Engineer: A tyrosine on a strand of the target, coenzyme PQQ synthesis protein D (PqqD) from unclassified Parcubacteria, lies where our nanobody's CDR1 and CDR3 meet. Numbering is sequential along each chain, without antibody conventions.

Target: MSKTRPLIDDKKAKIGKSSLFKKTDEGLFVVNLKTGLYYTINGSGEHIWLAIKKGKKPRQIVKDLAKRFRIKIEKAEREVVSYLEKLEKEKLIIRCR

Starting nanobody: QVQLQESGGGLVQAGDSLRLSCAASGRTFSIYAMGWFRQAPGKEREFVAASGSGTLYADSVKGRFTISRNNAKNTVYLQMNSLKPEDTAVYYCVAWLRVASSDSFSPSRERYWGQGTQVTVSS

In silico complex, binder last:
């Protein structure tokens, strides 16, 4: 049975140099220095962000997220794919090509 | 909607201190993260400092500038010490409407700017 979603692009993501952030008790407080926009990131988003900062590749982030939040691998993959797309659209991360 | 008015700019010598103020009117101050940007002639506007869940500073001002707030007066401050000619700019206060937290990613698209106050640092 193939109910799998398309394979995640496993090219490494990096926190962009314009992404200034601080971890707080309420999650991540982020400013994009280029656009001047402010962001709050928490929950699974915070976990993904910190994994990117540690240099983990997307497939490893998916596995870690699924284990940590006790969710199916397919759901974790959808969340990571969606989240990376949002971060890239906001220019908070860069994707290696 | 919030309105912002900066004050406290002026002409000073290198090494001097200045304190900028930004008074917010019209809305409960606590629903905003507050910050400062600056723009020098011929350069792009750049981030200086922000006060939200914590504080953030641009590397160029870290250790010299301090952002603080007085919630009773709906005012945010930028204390600027050890000023350098490179700090010469128009300083803008910004308020970002805090987005209700979720278990994911929340951009604050709604933001408000003051009119700016000129700071000039001579050598």
């Amino acid at each position: 049975m193939s109910k799998t979603r398309p394979l995640i692009d496993d090219k490494k993501a990096k926190i962009g140099k314009s992404s200034l952030f601080k971890k707080t008790d309420e999650g991540l407080f982020v400013v994009n220095l280029k656009t001047g926009l402010y962001y709050t990131i928490n929950g699974s988003g915070e976990h993904i962000w910190l994994a990117i900062k540690k240099g983990k590749k997307p497939r490893q982030i998916v596995k870690d997220l699924a284990k940590r939040f006790r969710i199916k691998i397919e759901k974790a993959e959808r969340e990571v794919v969606s989240y990376l797309e949002k971060l890239e659209k906001e220019k908070l991360i860069i994707r290696c090509r | 909607q919030v309105q912002l008015q900066e004050s406290g700019g002026g002409l000073v010598q290198a090494g001097d201190s200045l304190r900028l103020s930004c008074a917010a009117s019209g809305r409960t101050f606590s629903i905003y993260a507050m910050g400062w940007f600056r723009q020098a002639p011929g350069k792009e506007r750049e981030f200086v400092a922000a006060s939200g869940s914590g504080t953030l500073y641009a590397d160029s001002v870290k250790g010299r500038f301090t952002i603080s707030r007085n919630n009773a007066k709906n005012t945010v401050y930028l204390q600027m010490n050890s000023l350098k000619p490179e700090d010469t700019a128009v300083y803008y206060c910004v308020a970002w409407l805090r987005v209700a937290s979720s278990d994911s990613f929340s951009p604050s698209r709604e933001r408000y700017w003051g009119q700016g106050t000129q700071v000039t640092v001579s050598s």

Analyst: That is target Tyr38. Every structure and outcome here comes from a prediction model's assessment of the interface, with nothing measured experimentally. Each mutant is compared with the parent sequence, the best nanobody so far.

Engineer: What about serine 102 to alanine, serine 104 to aspartate and arginine 109 to leucine, in the binder's CDR3?

Analyst: A predicted loss. Asp104 keeps a backbone hydrogen bond with target Asn42, but uncharged Leu109 gives up the salt bridge to target Glu90, a plausible contributor.

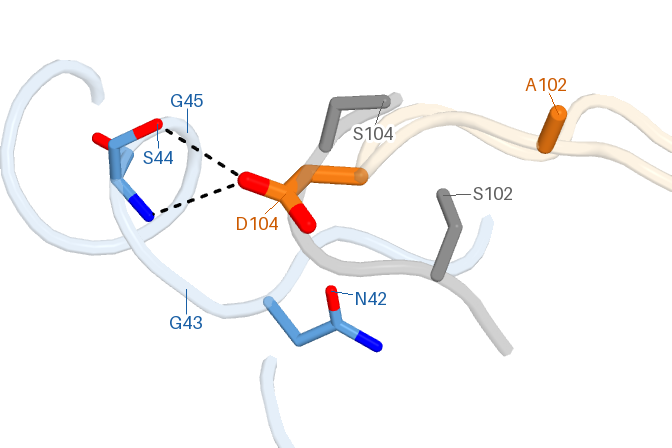
Serine 104 to aspartate and serine 102 to alanine near target Asn42 and Ser44, with old side chains gray, new ones orange and target residues blue. In every panel, a dashed line is a polar contact in that particular model; a bond that most other predictions lack is treated as absent in the text.

Engineer: And leucine 56 to asparagine, in CDR2?

Analyst: It underperforms badly in silico. Leucine lay against target Leu20, Phe21, Lys22, Phe29 and Val31, and the mutant has no reliable pose. A polar amide probably suits this largely hydrophobic patch poorly.

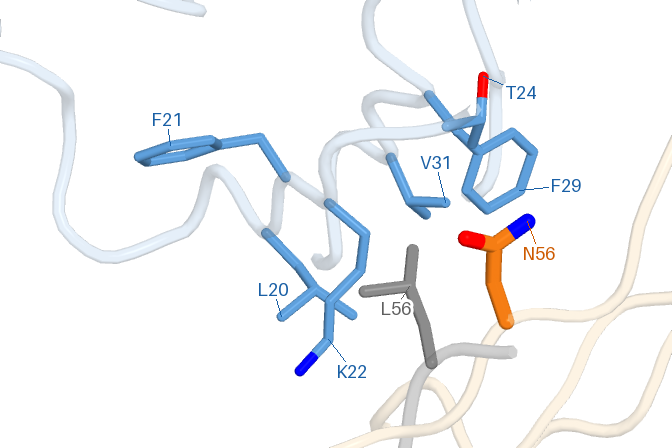
Leucine 56 to asparagine beside target Leu20, Phe29 and Val31.

Engineer: Glycine 54 to aspartate, leucine 56 to glutamine and serine 108 to threonine?

Analyst: A predicted loss, with the pose uncertain. Position 56 again turns polar, though a new charge near target Phe29, or branching beside target Tyr38, could also matter.

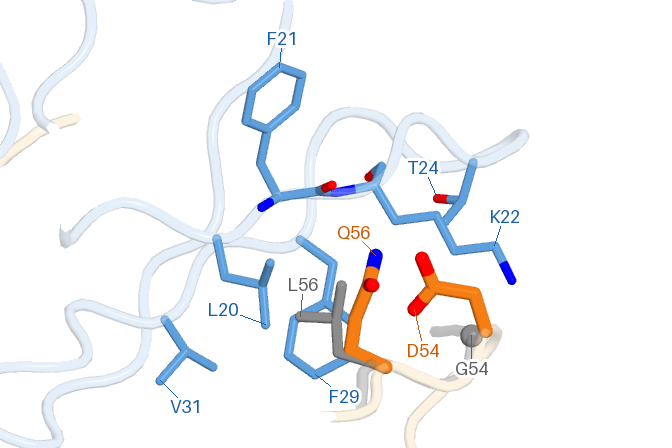
Leucine 56 to glutamine and glycine 54 to aspartate, overlaid on the parent's pose near target Leu20 and Phe29.

Engineer: How does phenylalanine 105 to leucine fare?

Analyst: A predicted gain, and it becomes the parent sequence. Leucine keeps the ring's contacts with target Tyr39, Ile41, Tyr83, Lys86 and Leu87, shedding Glu90 and Leu92. The smaller side chain may seat CDR3 better between strand and helix, since binder Ser101 and Asp103 gain hydrogen bonds to target Asn42.

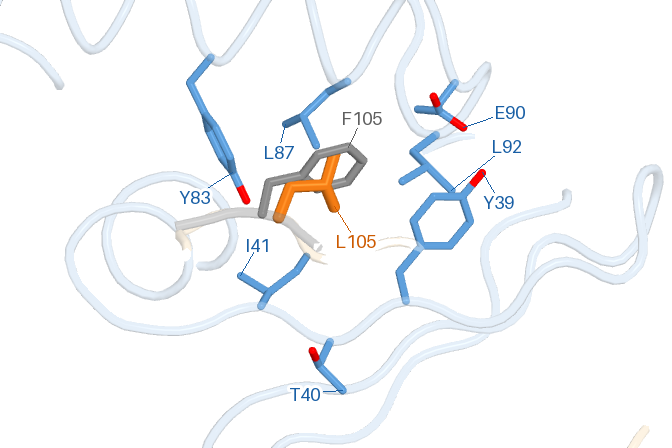
Phenylalanine 105 to leucine among target Tyr39, Ile41, Tyr83 and Leu87.

Engineer: Serine 102 to glycine, aspartate 103 to glycine and serine 106 to isoleucine?

Analyst: A large predicted loss. Position 103 loses its backbone bond with target Asn42, and 106 its bond with target Thr40. Paired glycines may loosen the loop, while isoleucine may crowd the strand.

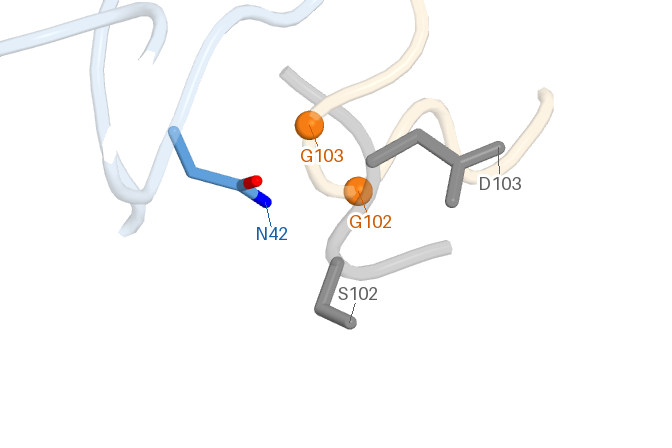
Aspartate 103 and serine 102, each to glycine, near target Asn42.

Engineer: Phenylalanine 29 to serine in the binder's CDR1, with alanine 100 to glycine and leucine 105 to isoleucine?

Analyst: This underperforms heavily in silico. Ile105 loses target Ile41 and Leu87, suggesting a poorer fit. Neither other position has steady target contact, though both could shape the loops.

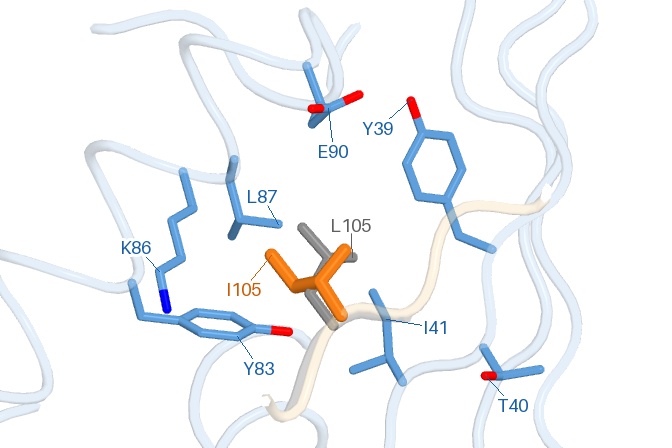
Leucine 105 to isoleucine among target Tyr39, Ile41 and Leu87.

Engineer: Tryptophan 96 to proline, serine 101 to proline and serine 106 to alanine?

Analyst: The predicted loss is large, and no dependable pose emerges. Trp96 rested on target Tyr38 and hydrogen-bonded to the backbone of target Gly36. Proline can't replace that ring, and the prolines may also distort CDR3.

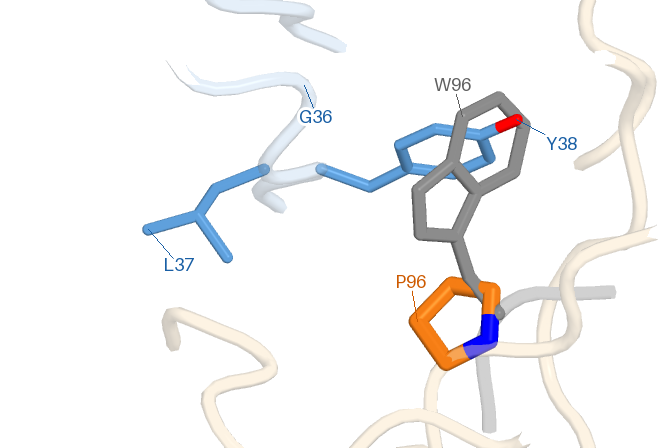
Tryptophan 96 to proline by target Gly36, Leu37 and Tyr38.

Engineer: Tyrosine 57 to leucine, serine 101 to threonine and leucine 105 to isoleucine?

Analyst: It underperforms in silico. Position 57 only grazes the target either way. Thr101 loses the bond to target Asn42, and Ile105 loses target Lys86 and Leu87. Either could contribute.

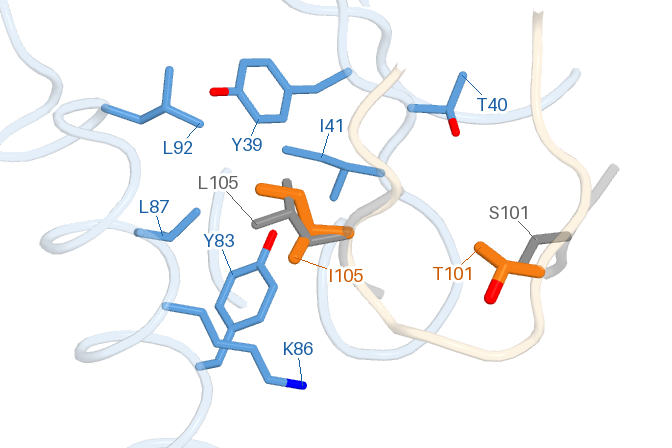
Leucine 105 to isoleucine and serine 101 to threonine, with target Ile41, Lys86 and Leu87.

Engineer: Serine 53 to threonine, serine 108 to lysine and arginine 109 to lysine?

Analyst: A steep predicted loss, without a trustworthy pose. Ser53 touched target Thr24 and Phe29, Ser108 paired with target Tyr38, and Arg109 bridged to target Glu90. Lysine may be too long at 108, but the changes can't be separated.

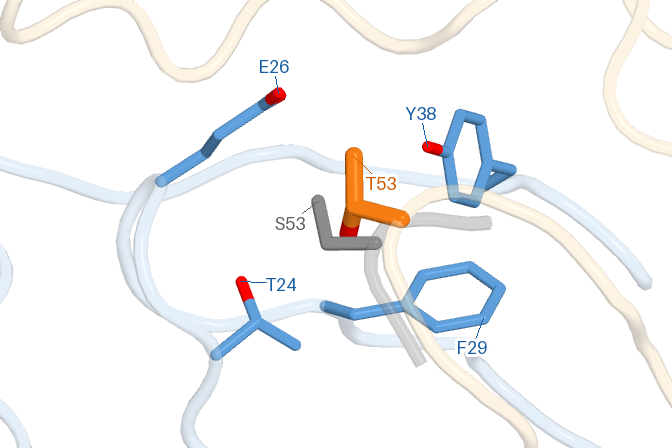
Serine 53 to threonine near target Thr24, Glu26 and Phe29.

Engineer: Serine 106 to threonine alone?

Analyst: A large predicted loss. The backbone bond with target Thr40 disappears, as does binder Asp103's with target Asn42. Even an added methyl seems to disturb this close backbone pairing.

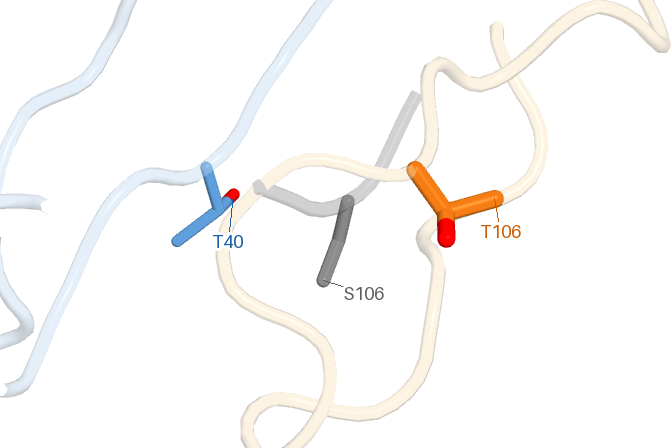
Serine 106 to threonine beside target Thr40.

Engineer: Tyrosine 32 to asparagine in CDR1, with serine 53 to arginine and glycine 54 to alanine in CDR2?

Analyst: It strongly outperforms in silico, so all three changes enter the parent sequence. Arg53 trades target Thr24 for Glu26 while keeping Phe29, and Ala54 settles against Phe29, which binder Leu56 leaves. Asn32 brushes target Tyr38 and Thr40. Positive charge near Glu26 may help, though no salt bridge appears and no change is tested alone.

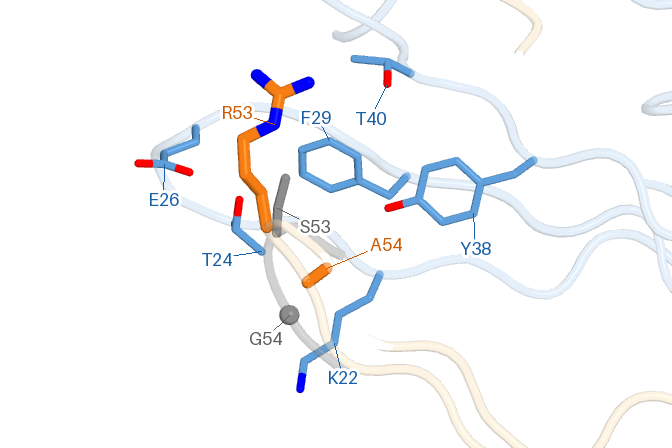
Serine 53 to arginine and glycine 54 to alanine by target Glu26 and Phe29.

Engineer: Serine 108 to asparagine?

Analyst: That brings a predicted loss. Serine lay against target Tyr38 and bonded to its backbone, whereas asparagine holds no steady contact. The larger amide probably fits poorly so near the strand.

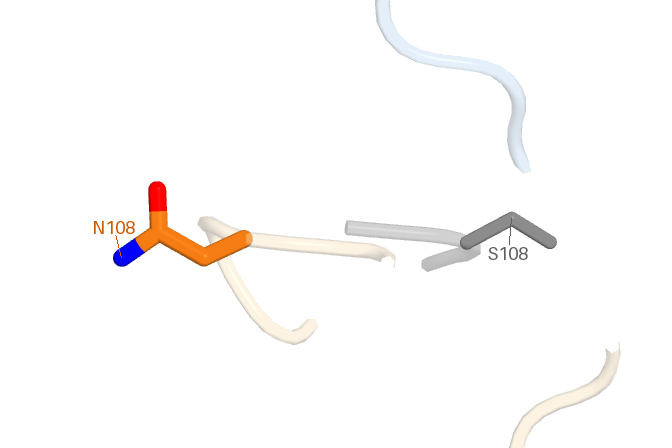
Serine 108 to asparagine, with the parent overlaid on the new pose and no target residue near enough to draw.

Engineer: Arginine 53 to asparagine, serine 104 to tyrosine and proline 107 to asparagine?

Analyst: This one underperforms sharply in silico. Asn53 loses target Glu26, and Tyr104 shifts its packing from target Tyr83 to Asn42 and Gly43. Asn107 still touches target Tyr39, but proline's rigidity may be missed.

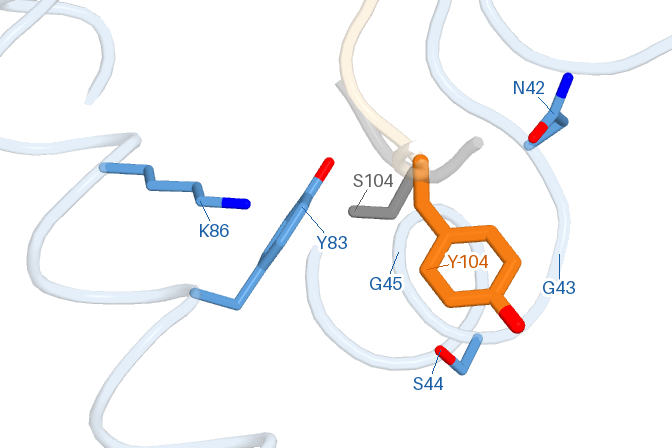
Serine 104 to tyrosine near target Asn42, Gly43 and Tyr83.

Engineer: Serine 102 to asparagine, serine 104 to arginine and serine 108 to glycine?

Analyst: A predicted loss, which the contacts don't fully explain. Arg104 adds target Ser44 and Gly45, and position 102 stays clear. Gly108 keeps the backbone bond with target Tyr38 but loses the packing there.

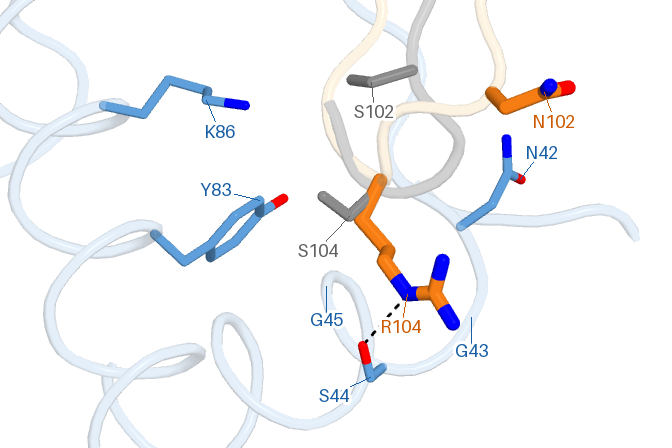
Serine 104 to arginine and serine 102 to asparagine near target Ser44, Gly45 and Tyr83.

Engineer: Leucine 56 to lysine, serine 102 to arginine and proline 107 to arginine?

Analyst: It falls far behind in silico, with no reliable pose. Charged side chains replace hydrophobic ones that met target Leu20, Phe21 and Tyr39, and Lys56 might be repelled by target Lys22.

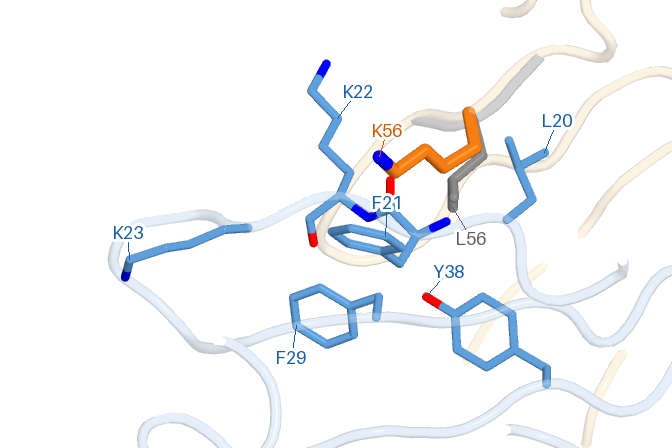
Leucine 56 to lysine, overlaid on the parent's pose near target Leu20, Phe21 and Lys22.

Engineer: Leucine 105 to isoleucine, arginine 109 to asparagine and arginine 111 to tyrosine?

Analyst: A heavy predicted loss. Ile105 loses target Tyr39 and Lys86, and the salt bridge to target Glu90 goes. Tyr111 touches target Leu37 but drops arginine's bonds to the backbone of target Thr35 and Gly36. The cost may be shared.

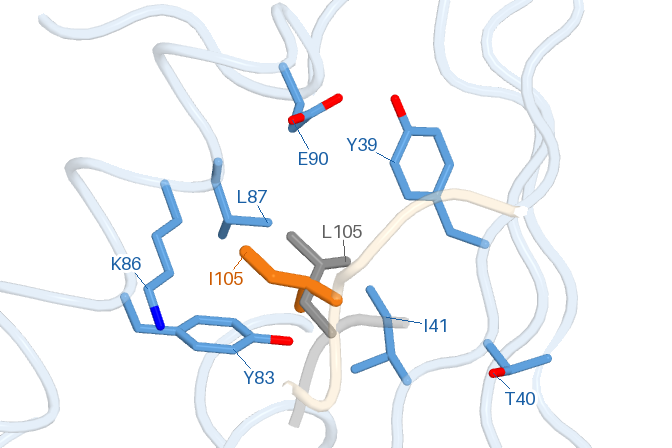
Leucine 105 to isoleucine among target Tyr39, Ile41 and Tyr83.

Engineer: Leucine 56 to aspartate, leucine 105 to asparagine and serine 106 to phenylalanine?

Analyst: It underperforms severely in silico, and its placement is uncertain. Both leucines give way to polar groups at hydrophobic patches, and a bulky ring probably disrupts the pairing with target Thr40.

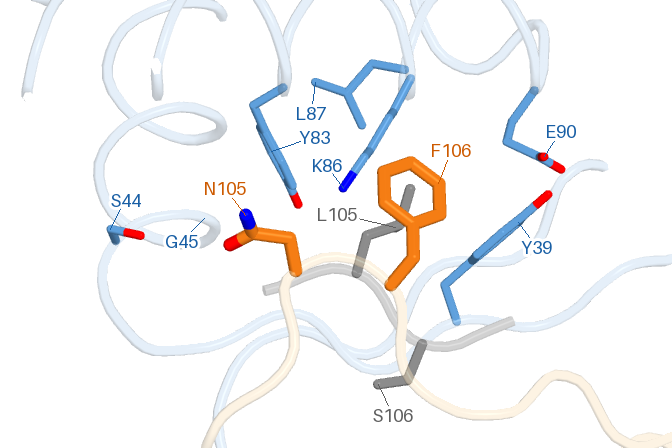
Leucine 105 to asparagine and serine 106 to phenylalanine near target Tyr39, Tyr83 and Leu87.

Engineer: Alanine 54 to glutamine, tyrosine 57 to leucine and serine 104 to aspartate?

Analyst: The predicted loss is large. Gln54 adds target Thr24, and position 57 stays peripheral. Asp104 gains a salt bridge to target Lys86 but loses the backbone bond with target Asn42, possibly a poor exchange.

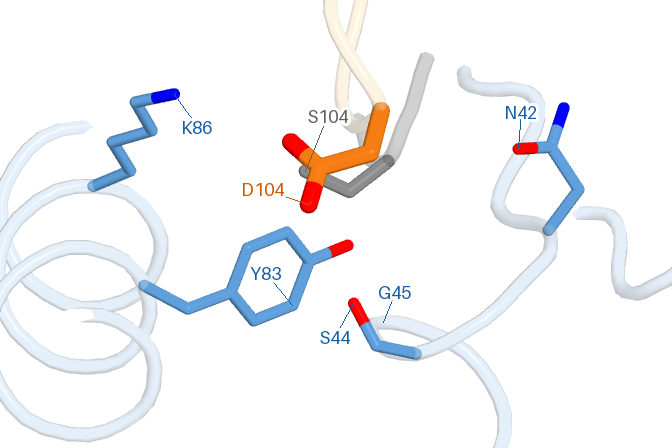
Serine 104 to aspartate near target Asn42, Tyr83 and Lys86.

Engineer: Which design is best overall?

Analyst: The one carrying tyrosine 32 to asparagine, serine 53 to arginine, glycine 54 to alanine and phenylalanine 105 to leucine. It far outperforms the start in silico, with a confidently modelled interface.

Its sequence: QVQLQESGGGLVQAGDSLRLSCAASGRTFSINAMGWFRQAPGKEREFVAASGRATLYADSVKGRFTISRNNAKNTVYLQMNSLKPEDTAVYYCVAWLRVASSDSLSPSRERYWGQGTQVTVSS

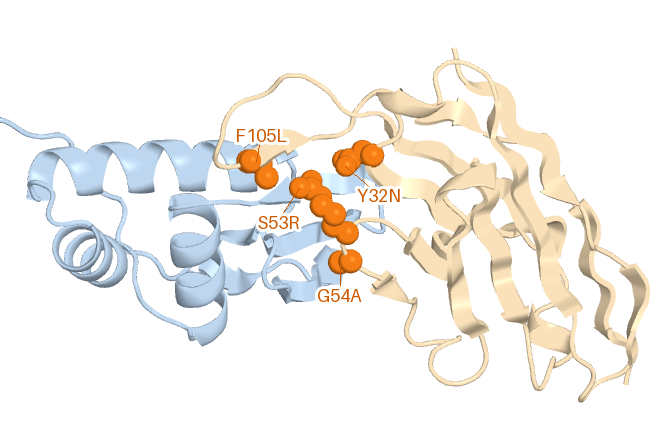
The whole final complex, target pale blue and binder pale orange, with changed side chains as orange spheres.

Engineer: So what does this target want from a binder?

Analyst: The predictions favor a CDR3 whose backbone pairs with target Tyr38, Thr40 and Asn42, using small serines at binder 108, 106 and 104. They favor leucine at 105 between target strand and helix, and leucine at 56 against target Leu20 and Phe21.

With less certainty, since these were only changed in groups, they favor Asn32, Arg53 and Ala54 together near target Glu26 and Phe29, Trp96 and Pro107 against the strand tyrosines, and arginines at 109 and 111 for target Glu90 and the Thr35 and Gly36 backbone. Binder framework residues Phe37 and Phe47 also make contact but remain untested.

The predictions argue against polar residues at 56 and larger side chains at 106 or 108. Isoleucine at 105 and replacements for Ser104 also look unpromising, though they appear only alongside other changes.